Biochemist: The target is a RelE/ParE family toxin from a type II toxin-antitoxin system of Pseudomonadota.

Target sequence: MPHQVKFTPRAERHLRDLQHYIAAEAGPQTAGRYIERVIDYCLRLETFPLRGTQRDDLRAGLRVLGFERRVAIAFSVEDAVVVVHGIFYGGQDFERLWRDKS

Starting nanobody sequence: QVQLQESGGGLVQPGGSLRLSCAASGRDYAVDVLGWFRQAPGKGREFVASILVLLNKTDYTDSVKGRFTISRDNAKNTMYLQMNNLKPEDTATYYCARRQYRRDRRPPENYDHWGQGTQVTVSS

Structure prediction before any mutation:
Amino acid sequence: MPHQVKFTPRAERHLRDLQHYIAAEAGPQTAGRYIERVIDYCLRLETFPLRGTQRDDLRAGLRVLGFERRVAIAFSVEDAVVVVHGIFYGGQDFERLWRDKS
Amino acid sequence: QVQLQESGGGLVQPGGSLRLSCAASGRDYAVDVLGWFRQAPGKGREFVASILVLLNKTDYTDSVKGRFTISRDNAKNTMYLQMNNLKPEDTATYYCARRQYRRDRRPPENYDHWGQGTQVTVSS
């Protein structure tokens, strides 16, 4: 019954980049704990997938959910799967970061 | 579909070492947790060690801490369990397993892909 949450290669890269960024600023243990909290928060979509703000203007079916006012989680619900397309840190200019090809 | 296959088990004297391998047919995802479990006769499946792929973050049951080391080779899509200073109580069938990350990595019911098992016997 619950949806399965999957991360795209882009979302996985975003998690790695965020981990590296936080590790440089606050050390590897702090970074690891934060990334685990982000992943855990994304996995809550298994039970309640229709959260966040709808952003069909950026991509049909896209939803954006905030985490601690620092992270934007871009995802879509596709049948029984929640697809996390990106993890964006900073809370700034999400639309520009979403359009970035890297 | 991920398929997992263990190898490297055998008979060893107390104090000896073995290295177990777990080959996977599919790629590991960054949010996967890979684990080793063991089962002695008449007992349930016991957590031994796990690794979160993204962070290389390891967890070990207390009885193997300092003696066992879990690791991965990304190029070979293979996980390892180096077992040093083996004791008779380490005798068991060892299983590798895989799941998507969850906070609690120890319960065996949370893993959805399992290998067939490899026997490790430690006797004098």
């Amino acid at each position: 019954m619950p949806h399965q949450v999957k991360f795209t290669p882009r979302a996985e890269r975003h998690l790695r980049d965020l981990q590296h960024y936080i590790a440089a600023e606050a050390g590897p243990q702090t970074a690891g704990r934060y990334i685990e909290r982000v992943i855990d928060y994304c996995l809550r979509l298994e039970t309640f997938p229709l959260r966040g703000t709808q952003r069909d203007d950026l991509r049909a079916g896209l939803r954006v959910l905030g985490f601690e006012r620092r992270v934007a989680i871009a995802f879509s619900v596709e049948d029984a799967v929640v697809v996390v397309h990106g993890i964006f840190y900073g809370g700034q200019d999400f639309e520009r970061l979403w359009r970035d090809k890297s | 579909q991920v398929q997992l296959q263990e190898s490297g088990g055998g008979l060893v004297q107390p104090g000896g070492s073995l290295r177990l391998s777990c080959a996977a047919s599919g790629r590991d995802y960054a949010v996967d947790v890979l684990g080793w479990f063991r089962q002695a006769p008449g007992k349930g499946r016991e957590f031994v060690a796990s690794i979160l792929v993204l962070l290389n973050k390891t967890d070990y049951t207390d009885s193997v801490k300092g003696r066992f080391t879990i690791s991965r080779d990304n190029a070979k899509n293979t996980m390892y369990l180096q077992m040093n200073n083996l004791k008779p109580e380490d005798t068991a069938t060892y299983y590798c397993a895989r799941r998507q990350y969850r906070r609690d990595r120890r319960p065996p019911e949370n893993y959805d892909h399992w290998g067939q098992g490899t026997q490790v016997t430690v006797s004098s």

Structural biologist: Every structure and outcome here is a computed prediction rather than a measurement.

Biochemist: Numbering sequentially along each chain, how would binding shift if the binder took on V31N in CDR1?

Structural biologist: Val31 rests against the target's Phe7 and Ile39. Predicted binding weakens sharply, so the starting design remains the running best. The variant has no reliable bound arrangement; probably a polar amide suits this hydrophobic patch poorly.

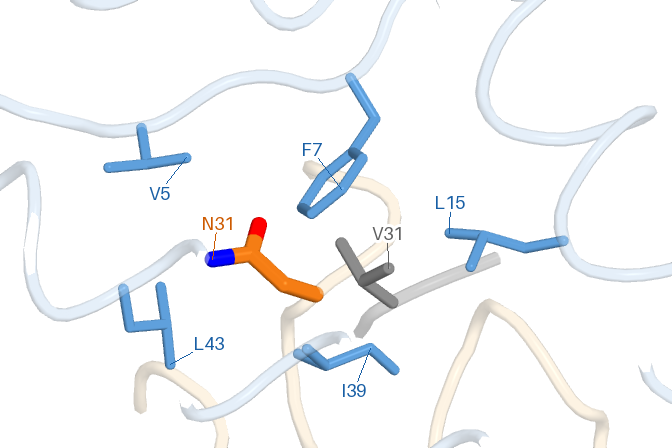
V31N is shown with the old side chain gray, the new one orange, and target residues including Phe7 and Ile39 blue. The close-ups each come from a single predicted structure, whose polar contacts are dashed; only those that persist from model to model count as bonds in the text.

Biochemist: Is it true that L52F in CDR2 would leave binding unaffected?

Structural biologist: Leu52 only grazes the target's Glu36, but no, predicted binding rises, and this becomes the running best. Phe52 reaches the target's Ile39, suggesting that the larger ring covers hydrophobic surface that leucine misses. The binder's Leu55 and Arg102 also gain contact with target Glu36 and Leu43, respectively.

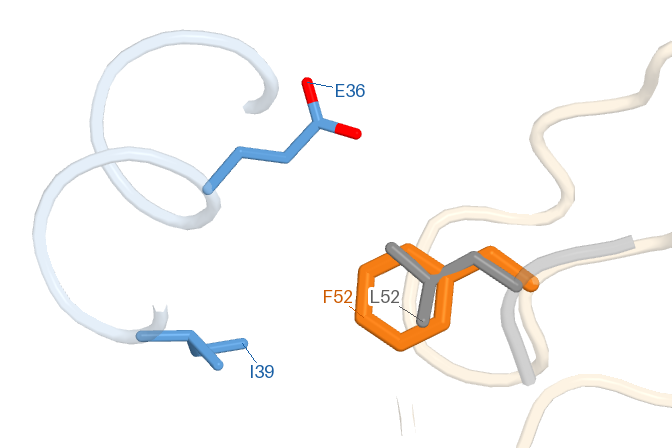
L52F is shown with target residues Glu36 and Ile39.

Biochemist: What happens if we go with Y29K in CDR1?

Structural biologist: Tyr29 lies against the target's Glu12. Predicted binding improves, so Lys29 joins Phe52 in the running best. Lysine only brushes Glu12, though their opposite charges may help. The binder's Gln100 gains contact with target Phe7, while its Arg27 loses a salt bridge to Glu12 and its Arg102 leaves target Leu43.

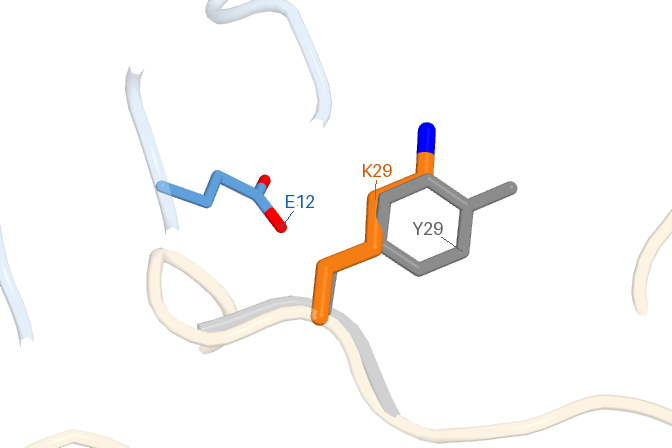
Y29K is shown with the target's Glu12.

Biochemist: How would binding shift with R103S in CDR3?

Structural biologist: Arg103 makes only glancing contact with the target's Asp40 in this model. Binding is predicted to stay about level, and we keep arginine. Serine also just skims Asp40, which suggests that little depends on this contact.

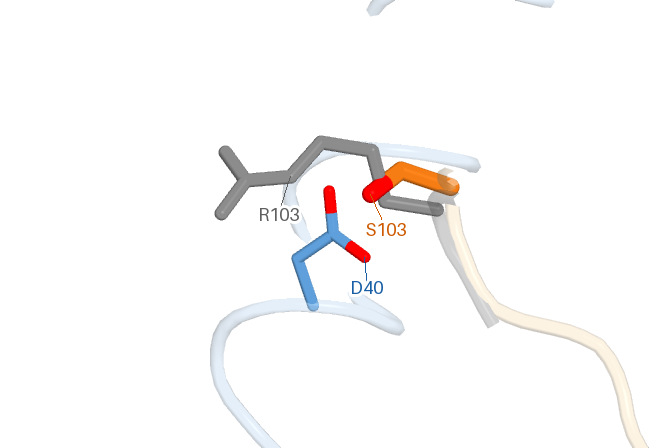
R103S is shown with the target's Asp40.

Biochemist: Would A30K in CDR1 leave binding unaffected?

Structural biologist: Ala30 touches the target's Glu12 and Arg16, and its backbone hydrogen-bonds to Glu12. Yes, predicted binding is essentially unaffected, and alanine stays. Lysine touches both residues but brings positive charge near Arg16. The backbone bond to Glu12 now comes from the binder's Val31, so gains and losses may cancel.

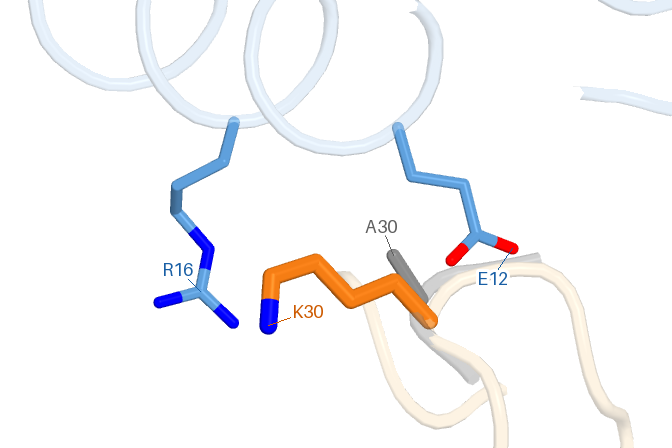
A30K is shown with target residues Glu12 and Arg16.

Biochemist: What happens with Y101N in CDR3?

Structural biologist: Tyr101 lies across Glu36 and Ile39 on a target helix. Predicted binding gets much weaker, and the replacement is dropped. Asparagine loses both contacts and merely grazes target Leu43, while the binder's Gln100 leaves target Phe7. The binder's Lys57 settles against Glu36, but apparently cannot make up for the missing ring.

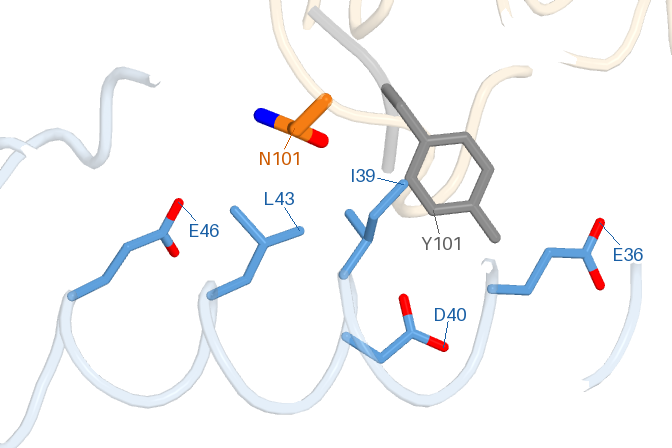
Y101N is shown with target residues including Glu36, Ile39 and Leu43.

Biochemist: How would binding shift if the binder took on Y101R?

Structural biologist: This replaces the same ring over the target's Glu36 and Ile39. Binding is expected to weaken greatly, so tyrosine stays. The prediction gives no dependable placement from which to read contacts. Arginine is long, but its flexible, charged chain may be a poor substitute for an aromatic face.

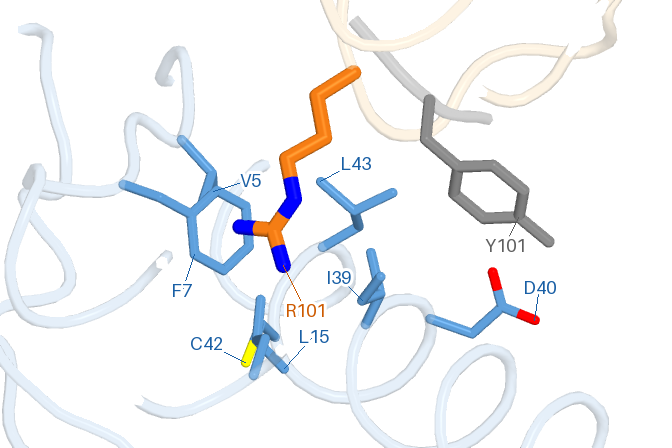
Y101R is laid onto the earlier design's pose, with target residues including Phe7, Ile39 and Leu43.

Biochemist: Is it true that K29R would leave binding unaffected?

Structural biologist: Lys29 lightly touches the target's Glu12. Yes, computed binding is about the same, and lysine is retained. Arginine lies against Glu12, forms a salt bridge with it and hydrogen-bonds to the backbone of target Phe7. These additions bring no clear benefit, so the shared positive charge may be what counts.

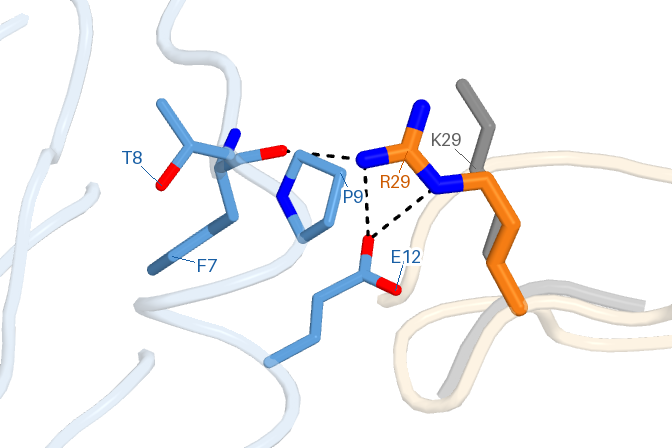
K29R is shown with target residues Phe7, Thr8, Pro9 and Glu12.

Biochemist: What happens if we go with R103K?

Structural biologist: Arg103 is at the edge of contact with the target's Asp40. Predicted binding is roughly unchanged, and the running best stands. Lysine's contact is just as marginal. Together with the serine variant, this suggests a position tolerant of different sizes and of losing its charge.

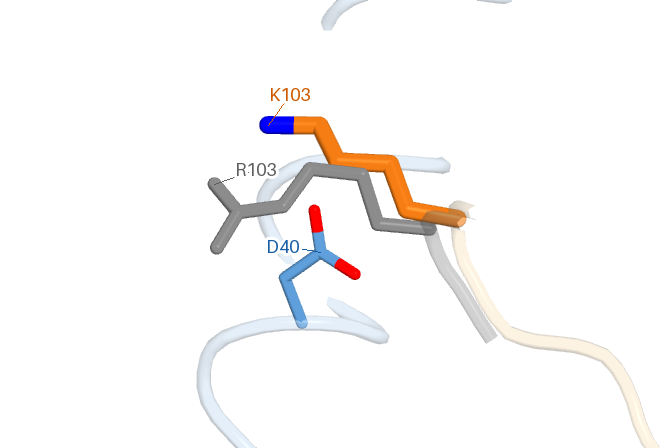
R103K is shown with the target's Asp40.

Biochemist: How would binding shift with D28I in CDR1?

Structural biologist: Asp28 has no lasting contact with the target. Binding is predicted to strengthen, and Ile28 joins Lys29 and Phe52 in the running best. Isoleucine has no lasting contact either, so the contacts don't explain the gain. An effect on loop shape or charge is only a guess.

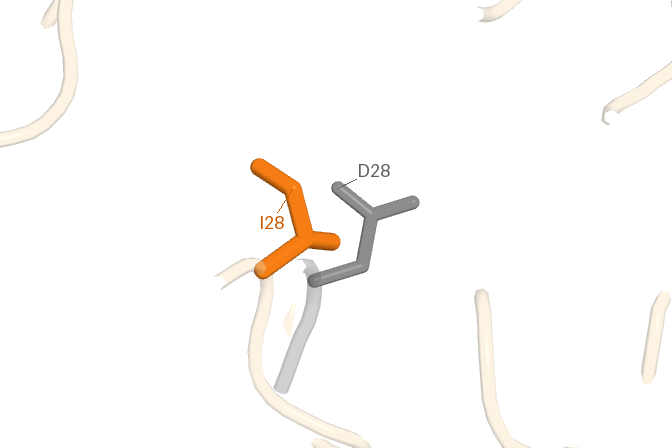
D28I is shown with no target residue close enough to be drawn.

Biochemist: Would the reversal F52L leave binding unaffected?

Structural biologist: Phe52 sits against the target's Ile39. No, predicted binding drops steeply, and phenylalanine stays. Leucine again only skims target Glu36, and the binder's Gln100 loses target Phe7. This supports the idea that the ring's reach to Ile39 matters.

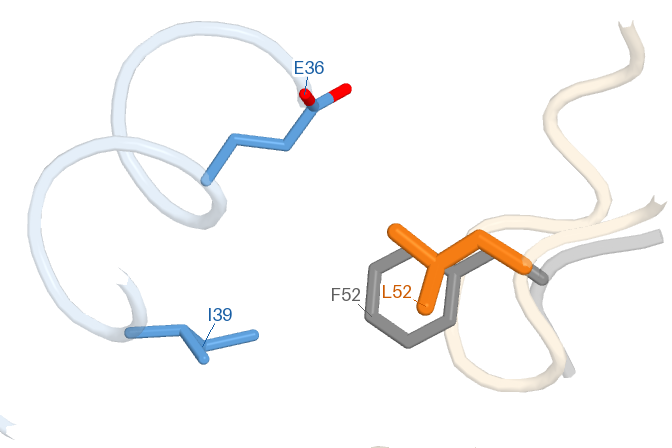
F52L is shown with target residues Glu36 and Ile39.

Biochemist: What happens with L55A in CDR2?

Structural biologist: Leu55 nestles among the target's helical residues Gln19, Gly32, Ile35 and Glu36. Predicted binding gets weaker, so we keep leucine. Alanine scarcely reaches Gly32. The binder's Phe52 picks up Glu36, and its Leu54 picks up target Leu15 and Ile35, but these neighbours seem unable to replace the lost bulk.

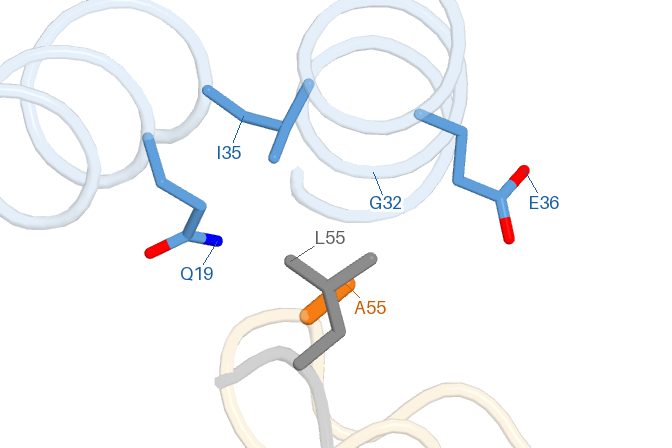
L55A is shown with target residues Gln19, Gly32, Ile35 and Glu36.

Biochemist: How would binding shift if the binder took on Y101L?

Structural biologist: Tyr101 spans the target's Glu36 and Ile39. Modelled binding weakens greatly, and the variant is set aside. Leucine holds on to Ile39 but misses Glu36, and the binder's Gln100 comes off target Phe7. Hydrophobicity alone appears insufficient without tyrosine's shape or reach.

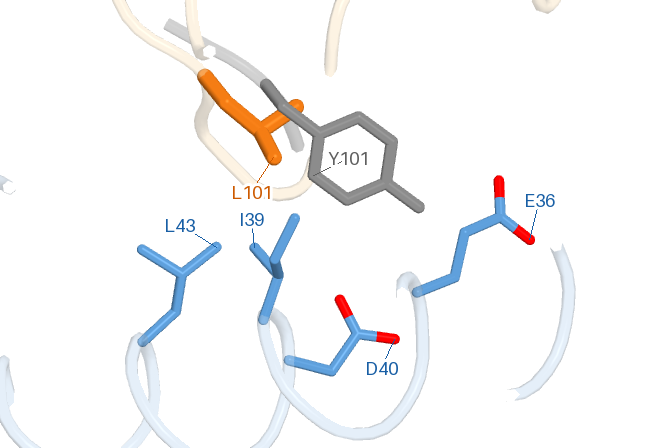
Y101L is shown with target residues Glu36, Ile39, Asp40 and Leu43.

Biochemist: Is it true that Y101E, replacing that ring on the target's Glu36 and Ile39, would leave binding unaffected?

Structural biologist: No, predicted binding falls sharply, so tyrosine remains. Glutamate touches Ile39 but puts negative charge beside Glu36, probably adding repulsion to the loss of the ring. The binder's Arg105 gains a salt bridge to Glu36, while its Ala30 loses the backbone bond to target Glu12.

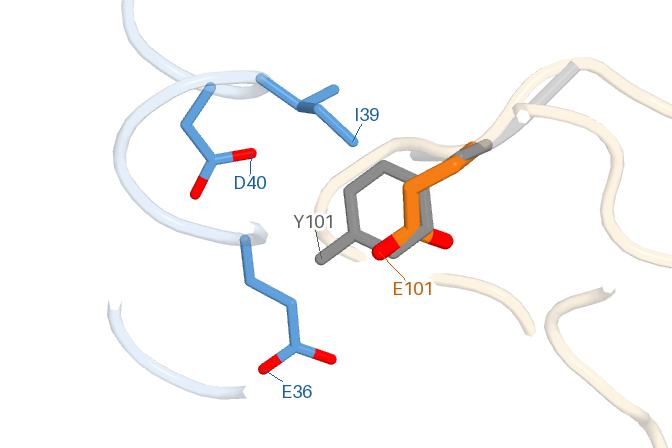
Y101E is shown with target residues Glu36, Ile39 and Asp40.

Biochemist: What happens with Y101R now that the binder carries Ile28?

Structural biologist: Tyr101 still covers the target's Glu36 and Ile39 beforehand. Predicted binding gets far weaker, and the running best is unchanged. Arginine turns to target Glu46 and forms a salt bridge. The binder's Ala30, Gln100 and Arg103 lose, respectively, a hydrogen bond to target Glu12, contact with Phe7 and a salt bridge to Asp40. The new pairing seems a poor trade.

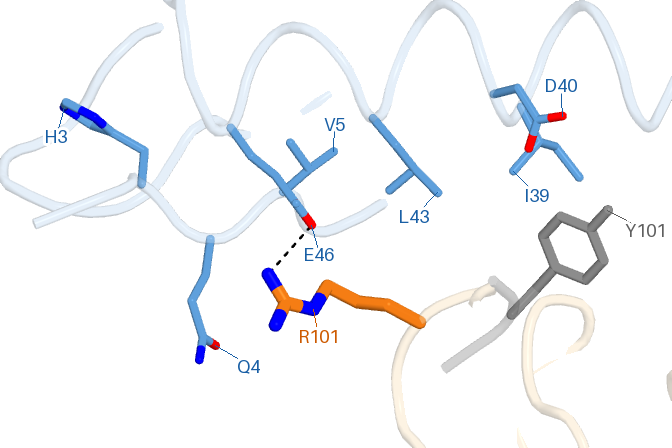
Y101R is shown with target residues including Ile39, Asp40, Leu43 and Glu46.

Biochemist: How would binding shift with R102L in CDR3?

Structural biologist: In the running best, Arg102 lies along the target's Leu43 and forms a salt bridge with its Glu46. Binding is expected to weaken, so arginine stays. Leucine cannot pair with Glu46 and hardly reaches Leu43, suggesting that both length and charge are useful here.

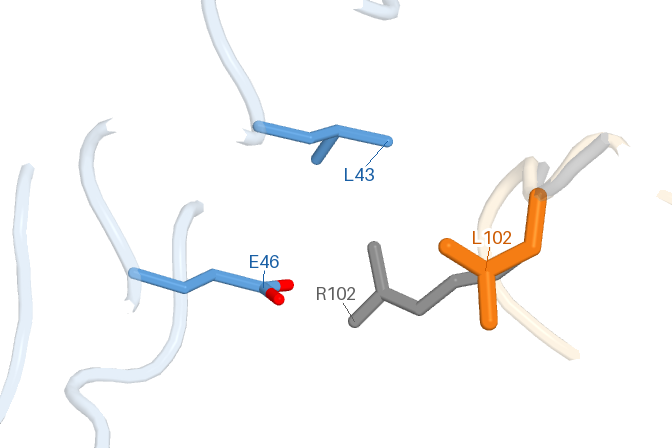
R102L is shown with target residues Leu43 and Glu46.

Biochemist: Would Y101Q leave binding unaffected?

Structural biologist: We again start from tyrosine against the target's Glu36 and Ile39. No, predicted binding drops a long way, and glutamine is not kept. It retains only Ile39. As with glutamate, the binder's Arg105 pairs with Glu36 and its Ala30 loses the bond to target Glu12. Since glutamine is neutral, the missing tyrosine is a likelier common cause than repulsion.

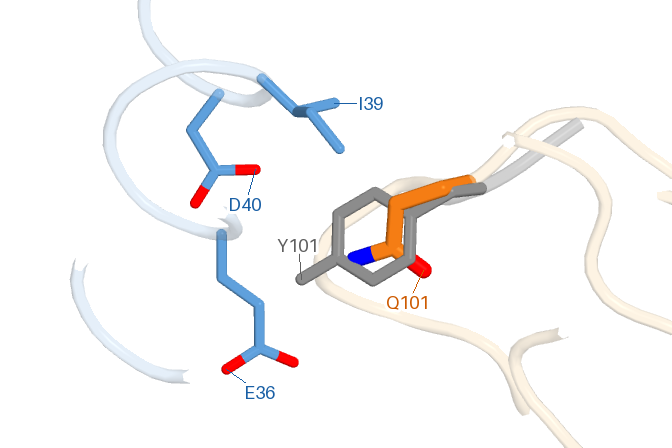
Y101Q is shown with target residues Glu36, Ile39 and Asp40.

Biochemist: What happens if we go with L55D?

Structural biologist: Leu55 fills the space among the target's Gln19, Gly32, Ile35 and Glu36. Computed binding gets weaker, and leucine is retained. Aspartate gives up that packing and sits near the like-charged Glu36, although the binder's Leu54 gains Ile35. As with alanine, lost hydrophobic bulk is a plausible cause.

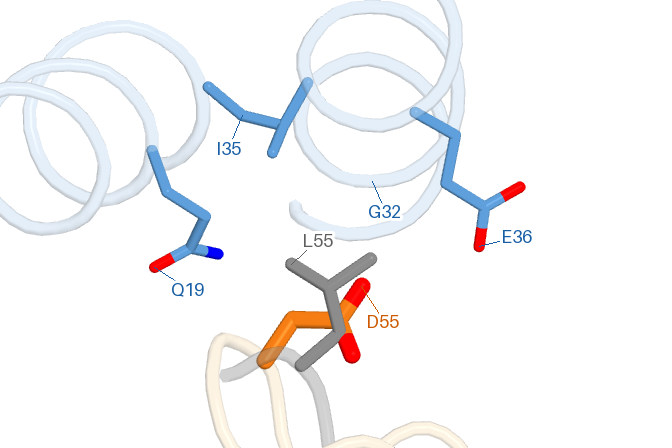
L55D is shown with target residues Gln19, Gly32, Ile35 and Glu36.

Biochemist: How would binding shift if the binder took on K29I?

Structural biologist: Lys29 rests against the target's Glu12 in the running best. Predicted binding weakens, so lysine stays. Isoleucine still touches Glu12, but the binder's Ala30 loses its backbone bond there, and its Gln100 leaves target Phe7. With tyrosine also less favored and arginine comparable, positive charge looks useful here.

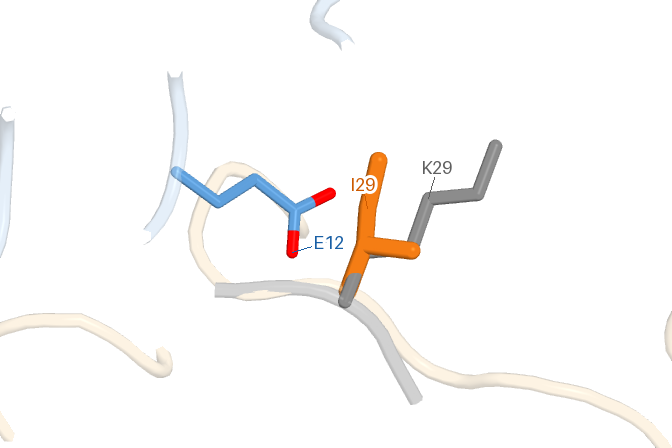
K29I is shown with the target's Glu12.

Biochemist: Which design comes out best overall?

Structural biologist: The one carrying D28I, Y29K and L52F. It is predicted to bind far better than the starting nanobody, and its interface is modelled with confidence.

Final sequence: QVQLQESGGGLVQPGGSLRLSCAASGRIKAVDVLGWFRQAPGKGREFVASIFVLLNKTDYTDSVKGRFTISRDNAKNTMYLQMNNLKPEDTATYYCARRQYRRDRRPPENYDHWGQGTQVTVSS

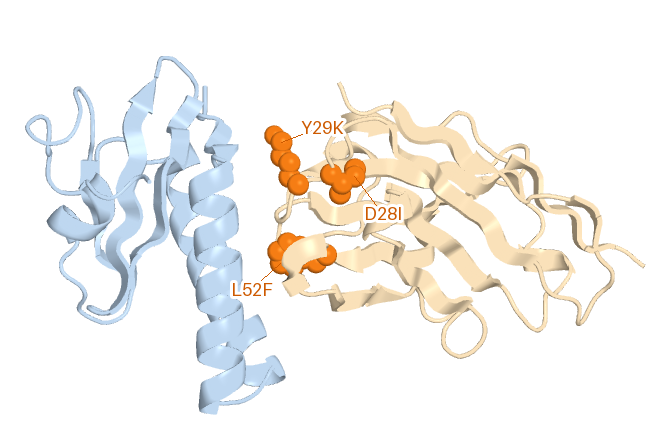
The whole final complex is shown with the target pale blue, the binder pale orange, and side chains that differ from the start as orange spheres.

Biochemist: What does this target want from a binder?

Structural biologist: The predictions favor hydrophobic cover over the target's Phe7 and Ile39, supplied by the binder's Val31, Phe52 and Tyr101. Every replacement tried for Tyr101 costs heavily, though other aromatics are untested. They also favor a bulky nonpolar side chain at binder position 55, against target Gly32 and Ile35.

Around that core, they favor positive side chains at binder positions 29 and 102, facing target Glu12 and Glu46. Isoleucine is preferred to aspartate at 28 for unclear reasons, while 30 and 103 tolerate the replacements tried. The binder's Leu54 touches target Arg16, its Lys57 pairs with Glu36, and its Gln100 hydrogen-bonds to the backbone of target Val5, but no variant tests these directly.

The predictions argue against a polar amide at 31, losing the ring at 52 or 101, a small or acidic residue at 55, and trading the positive charge at 29 or 102 for a hydrophobic side chain.